Swapping side chains on a minibinder for a Sphingomonas toxin

Target sequence: MKAIVRLPRAIADLDDIWYYIAQDNPDAAFRTVQRISEATARLRDHPFSGPALEETEFRTISAPPYTIYYKVTDRSVLIVRVLHSARDVRRVSFD

Starting minibinder, 91 residues: MLTKKEKRKKLLKALIEFAEEELRSGQDSVALVLEYFIEGKLSGDIDDEVYDELFDEFKEGFRVLIKRPKNKKDRLEYFIKFLEKLLKEEQ

The site on the toxin is mostly helical. It offers nonpolar side chains (Ile11, Leu14, Trp18, Phe30, Val33), acidic ones (Asp15, Asp16, Asp27) and basic ones, including Arg6 on a strand. The binder meets it mainly with its second and third helices. All structures and changes in binding here are computed, not measured. Each step alters the current lead, initially the starting design, and is judged against it.

Step 1. What follows from S29L, E35K and R68K? Binder Ser29 hydrogen-bonds to target Asp15, binder Glu35 forms a salt bridge with target Arg6, and binder Arg68 grazes target Tyr19.

Prediction: The variant is a much poorer predicted binder. Leu29 cannot make the side-chain hydrogen bond, and Lys35 puts a positive charge beside target Arg6. Either could be costly.

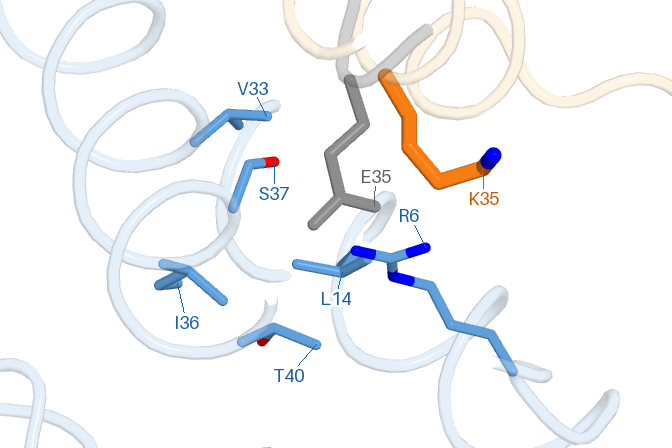
E35K near target Arg6, Leu14 and Ser37, with the old side chain gray, the new one orange and target residues blue. The close-ups each come from a single predicted structure, whose polar contacts are dashed; the text counts only contacts that most of the models share.

Step 2. How do Q27R and E35F fare? Binder Gln27 only brushes target Ile11, while binder Glu35 also hydrogen-bonds to target Ser37.

Prediction: They come out behind. Phe35 lies against the target's Leu14, Val33 and Ile36, but a bulky ring may fit poorly beside its polar Arg6 and Ser37.

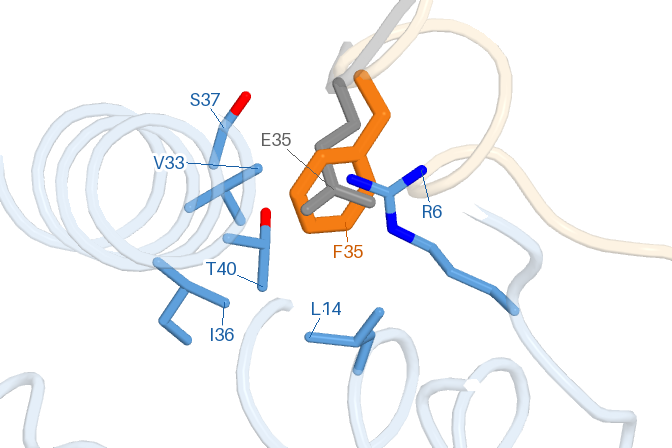
E35F with target Arg6, Leu14, Val33, Ile36 and Ser37.

Step 3. What about L34T and K72Y? Binder Leu34 rests on target Trp18 and Phe30, and binder Lys72 pairs with target Asp16.

Prediction: A much weaker binder is expected. Thr34 no longer reaches the tryptophan, and Tyr72 trades the salt bridge for a hydrogen bond. Lost nonpolar packing and lost charge pairing are both plausible causes.

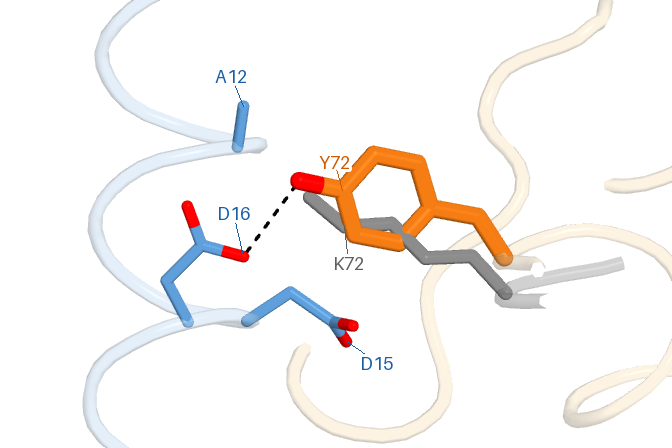
K72Y with target Ala12, Asp15 and Asp16.

Step 4. What do Q27E and A31G do? Binder Gln27 has little contact, whereas binder Ala31 nestles against target Leu14, Asp15 and Trp18.

Prediction: This design falls behind. Gly31 keeps the backbone hydrogen bond to target Asp15 but has no methyl group to pack, and glycine may also loosen the helix.

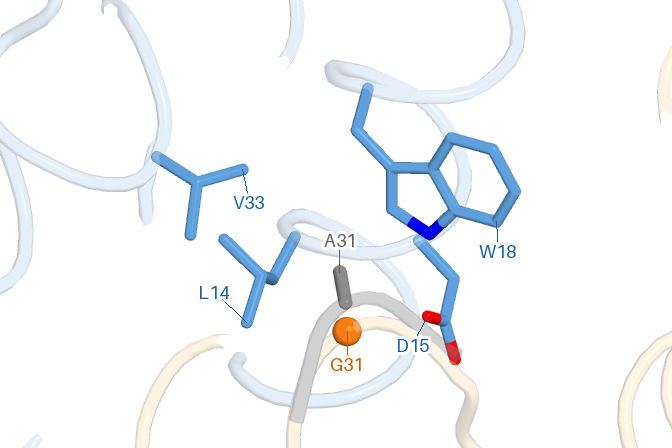
A31G with target Leu14, Asp15, Trp18 and Val33.

Step 5. And A31G with L32N? Next to the binder's tucked-in Ala31, its Leu32 touches target Ile11.

Prediction: The result is a poorer predicted binder. Asn32 still meets Ile11, while position 31 again loses its packing, which points to the glycine as the likelier cause.

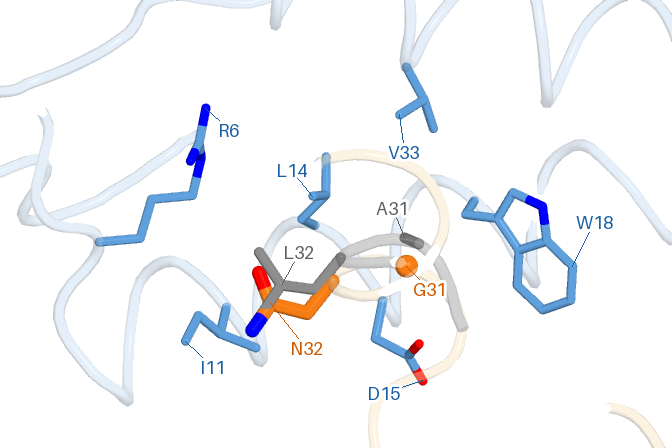
A31G and L32N with target Ile11, Leu14, Asp15 and Trp18.

Step 6. What happens with Q27V and A31V, at the binder residue that skims target Ile11 and the one against target Leu14 and Trp18?

Prediction: Binding is expected to stay about the same. Val27 packs on the isoleucine and Val31 adds target Val33, but binder Val30 loses its backbone hydrogen bond to target Asp15. Gains and losses may cancel.

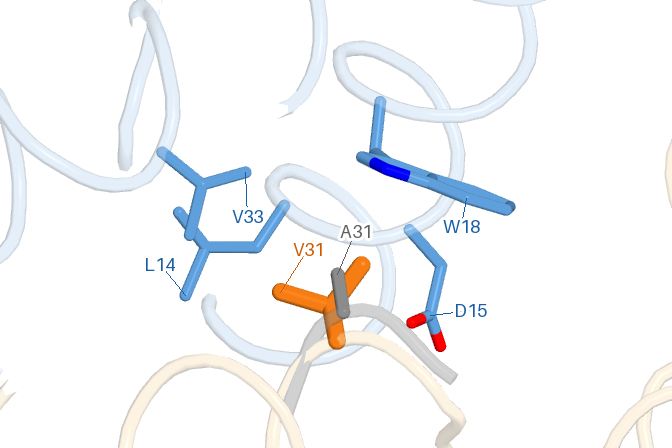
A31V with target Leu14, Asp15, Trp18 and Val33.

Step 7. How do L32Y and L42A compare? The two binder leucines touch target Ile11 and Glu38, respectively.

Prediction: The variant is level with the current lead. Tyr32 extends to target Arg6, while Ala42 loses steady contact. Both positions may be tolerant, or their effects may offset. The starting design remains the lead.

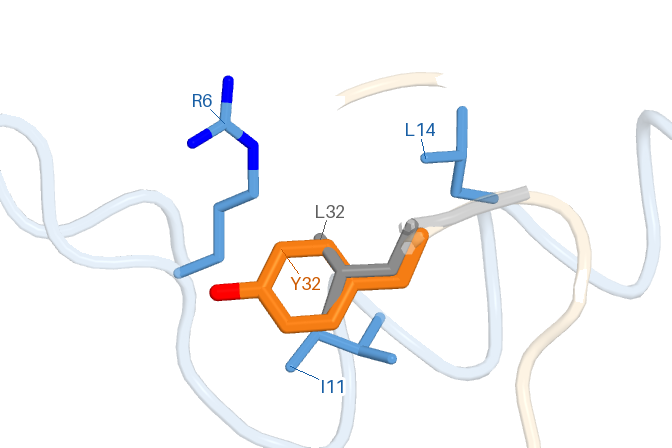
L32Y with target Arg6, Ile11 and Leu14.

Step 8. What comes of I38Q, F58K and L65F? Binder Ile38 sits among target Phe30, Val33, Gln34 and Ser37, binder Phe58 touches target Phe30, and binder Leu65 touches target Trp18.

Prediction: This is a far poorer predicted binder, with a placement too uncertain to read contacts from. Replacing two nonpolar side chains with polar or charged ones may disrupt the interface or the fold.

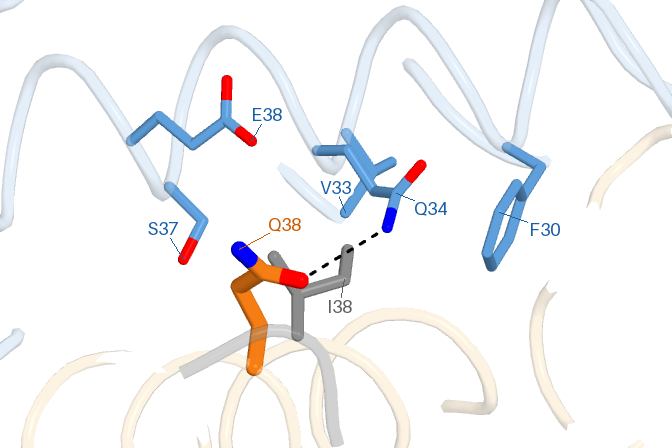
I38Q with target Phe30, Val33, Gln34 and Ser37.

Step 9. What about E35R and F62Y? Binder Glu35 pairs with target Arg6, and binder Phe62 contacts target Trp18, Pro26 and Phe30.

Prediction: The pair lands far behind. Tyr62 loses the proline contact, and Arg35 sets like charge beside target Arg6. As in step 1, repulsion is a likely contributor.

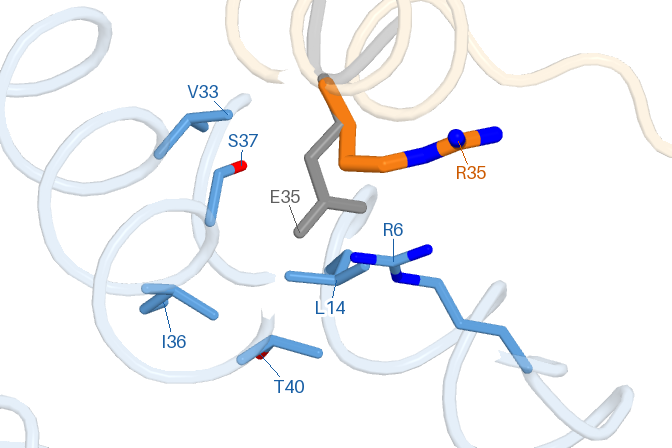
E35R with target Arg6, Leu14 and Ser37.

Step 10. Where do F58V and R63I lead? Binder Phe58 leans on target Phe30, and binder Arg63 hardly reaches target Pro26.

Prediction: Binding is expected to be much weaker. Ile63 packs on the proline, but Val58 loses steady contact, and distant binder contacts with target Asp15 and Trp18 disappear. The larger ring may have helped hold the binder's helices in place.

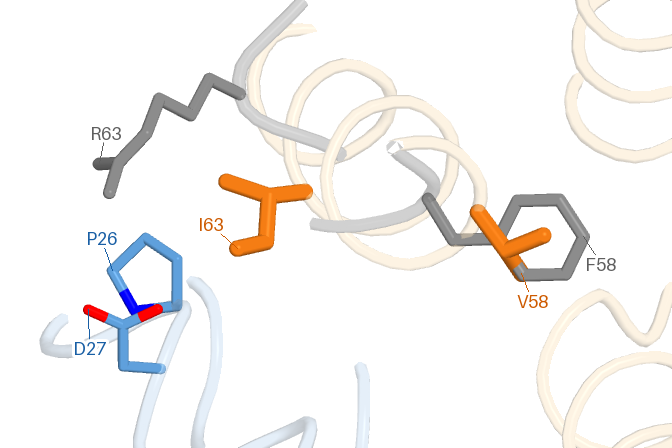
R63I and F58V with target Pro26 and Asp27, the old binder laid onto the new pose.

Step 11. What do L34Q, F37N and F55Y bring? All three original binder residues touch target Phe30, and Leu34 also meets target Trp18.

Prediction: They give a much poorer predicted binder. Gln34 hydrogen-bonds to the target's backbone and Tyr55 to the target's Gln34, while Asn37 loses contact. The new bonds apparently cannot make up for a more polar surface against the target's aromatic rings.

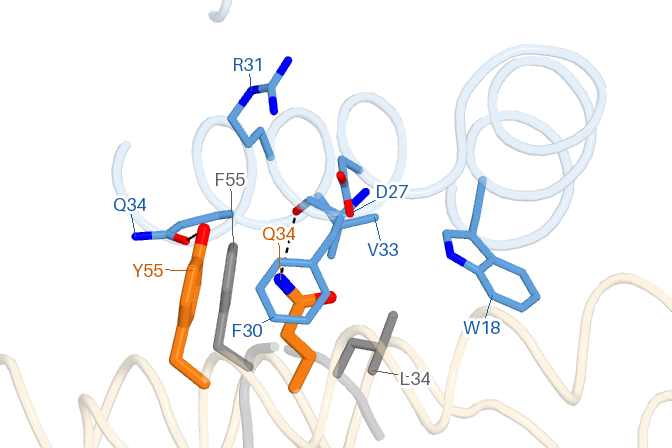
L34Q and F55Y with target Trp18, Phe30, Val33 and Gln34.

Step 12. How do Q27N, F62Y and L65H fare? Binder Gln27 is peripheral, while binder Phe62 and Leu65 both lie on target Trp18.

Prediction: The variant trails by a wide margin. Tyr62 hydrogen-bonds to the tryptophan but leaves target Phe30, and His65 makes no steady contact. Added polarity again seems unwelcome here.

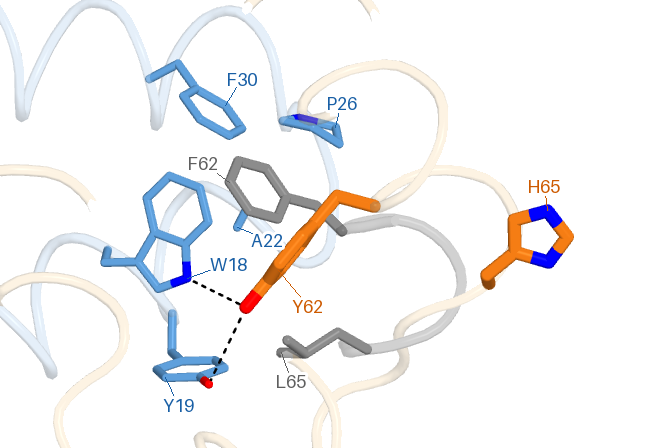
F62Y and L65H with target Trp18, Ala22, Pro26 and Phe30.

Step 13. What about L32Y with I66V? Binder Leu32 touches target Ile11. Binder Ile66 touches target Ala22 and Gln23 and has a backbone hydrogen bond to target Tyr19.

Prediction: This is a better predicted binder, and it becomes the current lead. Tyr32 adds target Arg6, while Val66 keeps only the alanine contact. L32Y brought no net gain in step 7, so valine may matter, though the contacts do not show why.

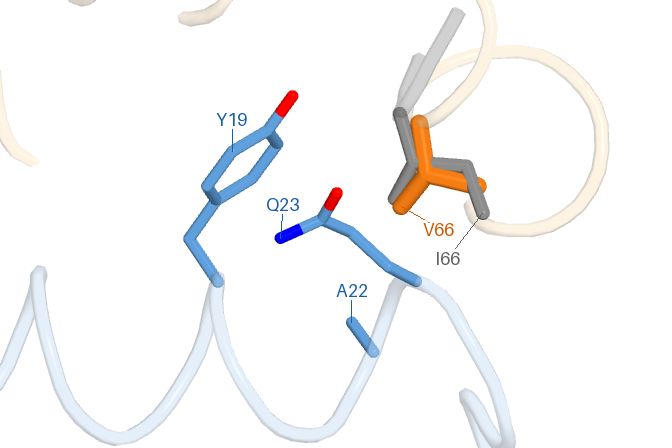
I66V with target Tyr19, Ala22 and Gln23.

Step 14. What follows from I38V and L83I? Binder Ile38 spans target Phe30, Val33, Gln34 and Ser37, and binder Leu83 has no steady target contact.

Prediction: Little changes, and the current lead stays. Val38 retains target Gln34 and Ser37, and binder Tyr51 gains a hydrogen bond to that glutamine. A smaller nonpolar residue seems adequate.

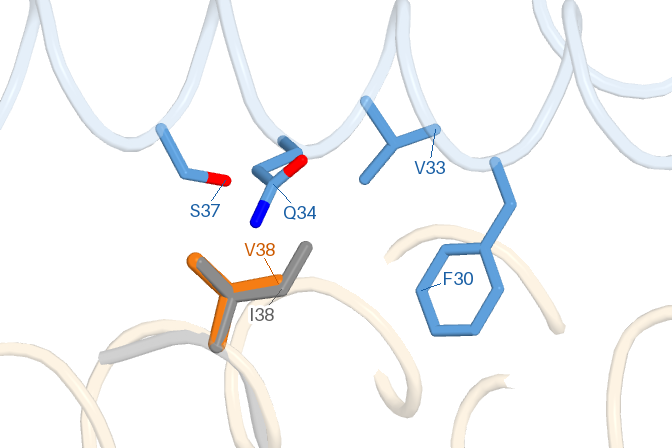
I38V with target Phe30, Val33, Gln34 and Ser37.

Step 15. How do Y32N, E39D and F55A turn out? Binder Tyr32 touches target Arg6 and Ile11. In the starting design, binder Glu39 pairs with target Arg6 and Arg44, and binder Phe55 meets target Phe30 and Arg31.

Prediction: The variant comes out ahead, and all three swaps carry forward. Asn32, Asp39 and Ala55 keep the target's Ile11, Arg6 and Phe30, respectively. Binder Tyr51 hydrogen-bonds to target Gln34, and binder Gln27 to the backbone of target Pro8. Smaller side chains may let the binder settle differently, but no single swap can be credited.

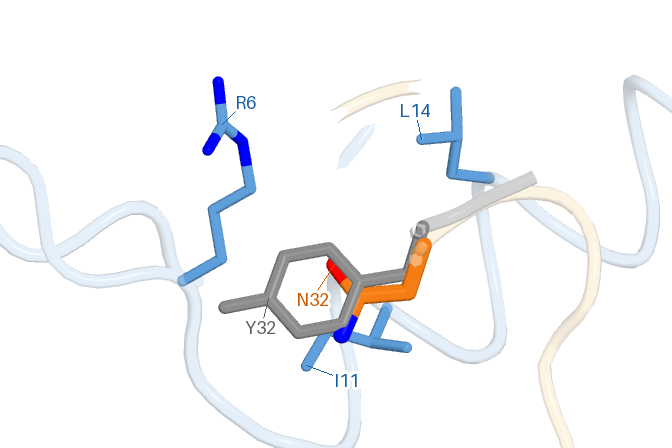
Y32N with target Arg6, Ile11 and Leu14.

Step 16. What do L42R, Y51L and R63E do? Binder Leu42 touches target Ser37 and Glu38, binder Tyr51 bonds to target Gln34, and binder Arg63 now pairs with target Asp27.

Prediction: A far weaker binder is expected. Arg42 approaches the like charge of target Arg44, Leu51 loses contact, and Glu63 cannot pair with an aspartate. Any of these could contribute.

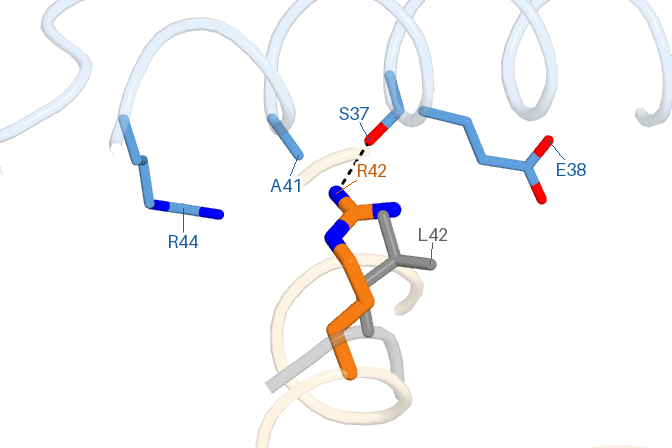
L42R with target Ser37, Glu38, Ala41 and Arg44.

Step 17. What about Q27Y and A31E? Binder Gln27 bonds to the backbone of target Pro8, and binder Ala31 fits against target Leu14, Asp15 and Trp18.

Prediction: The design drops well behind. Tyr27 has no steady contact. Glu31 keeps alanine's contacts, but burying an acid beside target Asp15 is probably unfavorable.

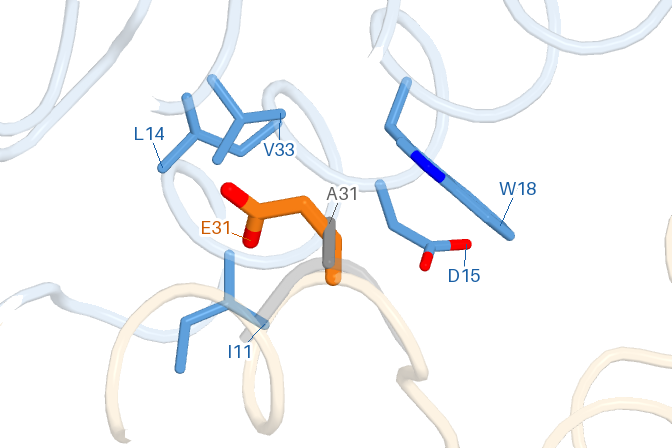
A31E with target Leu14, Asp15, Trp18 and Val33.

Step 18. What comes of E35A and R63P? Binder Glu35 pairs with target Arg6 and hydrogen-bonds to target Ser37. Binder Arg63 touches target Pro26 and pairs with target Asp27.

Prediction: The variant is expected to be a stronger binder and becomes the current lead. Ala35 only grazes the target, and Pro63 rests on target Pro26. Binder Lys59 takes over the salt bridge to target Asp27, and binder Phe62 regains target Phe30. Glu35's salt bridge appears dispensable, so its earlier replacements may have suffered more from their own charge or bulk.

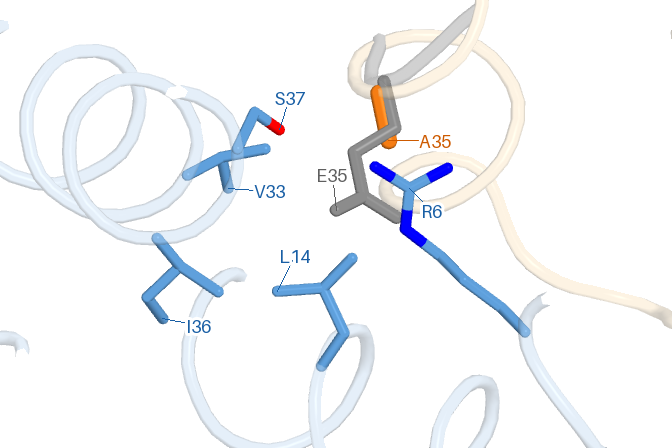
E35A with target Arg6, Leu14, Val33 and Ser37.

Step 19. How do K59I and L65V compare? Binder Lys59 pairs with target Asp27 and touches target Phe30, and binder Leu65 lies on target Trp18.

Prediction: The two designs are about even, so the current lead stays. Ile59 exchanges the salt bridge for packing on target Pro26, and Val65 just brushes the tryptophan. Binder Arg75 regains a salt bridge to target Asp15, perhaps offsetting the losses.

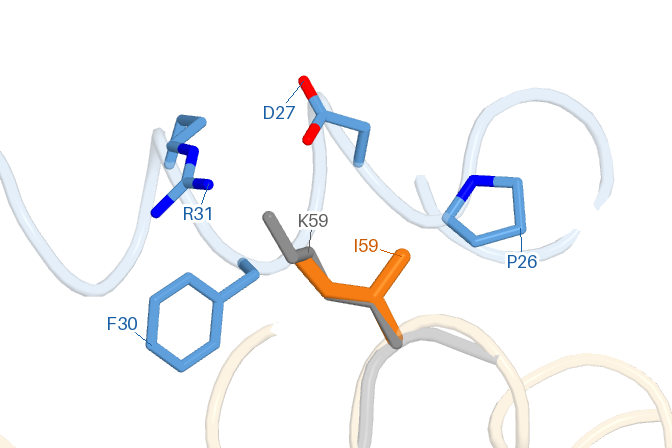
K59I with target Pro26, Asp27 and Phe30.

The best design overall comes from step 18 and differs from the start by L32N, E35A, E39D, F55A, R63P and I66V. It is a far better predicted binder than the start, with a confidently modelled interface.

Final sequence: MLTKKEKRKKLLKALIEFAEEELRSGQDSVANVLAYFIDGKLSGDIDDEVYDELADEFKEGFPVLVKRPKNKKDRLEYFIKFLEKLLKEEQ

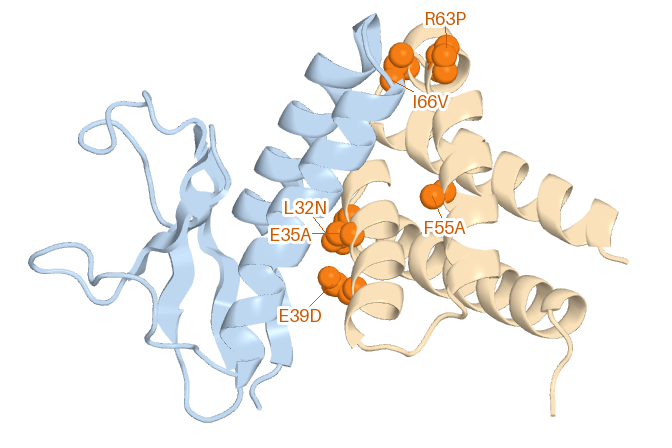
The final complex, target pale blue and binder pale orange, with side chains that differ from the start as orange spheres.

What does this target want? Since swaps came in groups, each preference is an inference. The predictions favor nonpolar cover for target Trp18 and Phe30, supplied by binder Val30, Leu34, Phe37, Ile38, Phe62, Leu65 and Val66. They favor a small nonpolar residue at binder position 31, and keeping binder Phe58, possibly for the fold. Alanine suits binder positions 35 and 55, proline suits 63, and 32 accepts varied side chains.

Around this core, the favored design pairs binder Asp39, Lys59 and Lys72 with target Arg6, Asp27 and Asp16, respectively. Binder Ser29 and the backbone just after it hydrogen-bond to target Asp15, and binder Tyr51 to target Gln34. The predictions disfavor positive charge at binder positions 35 and 42, glycine or glutamate at 31, and added polarity at 34, 37, 38, 62 and 65, even when it brings a new hydrogen bond.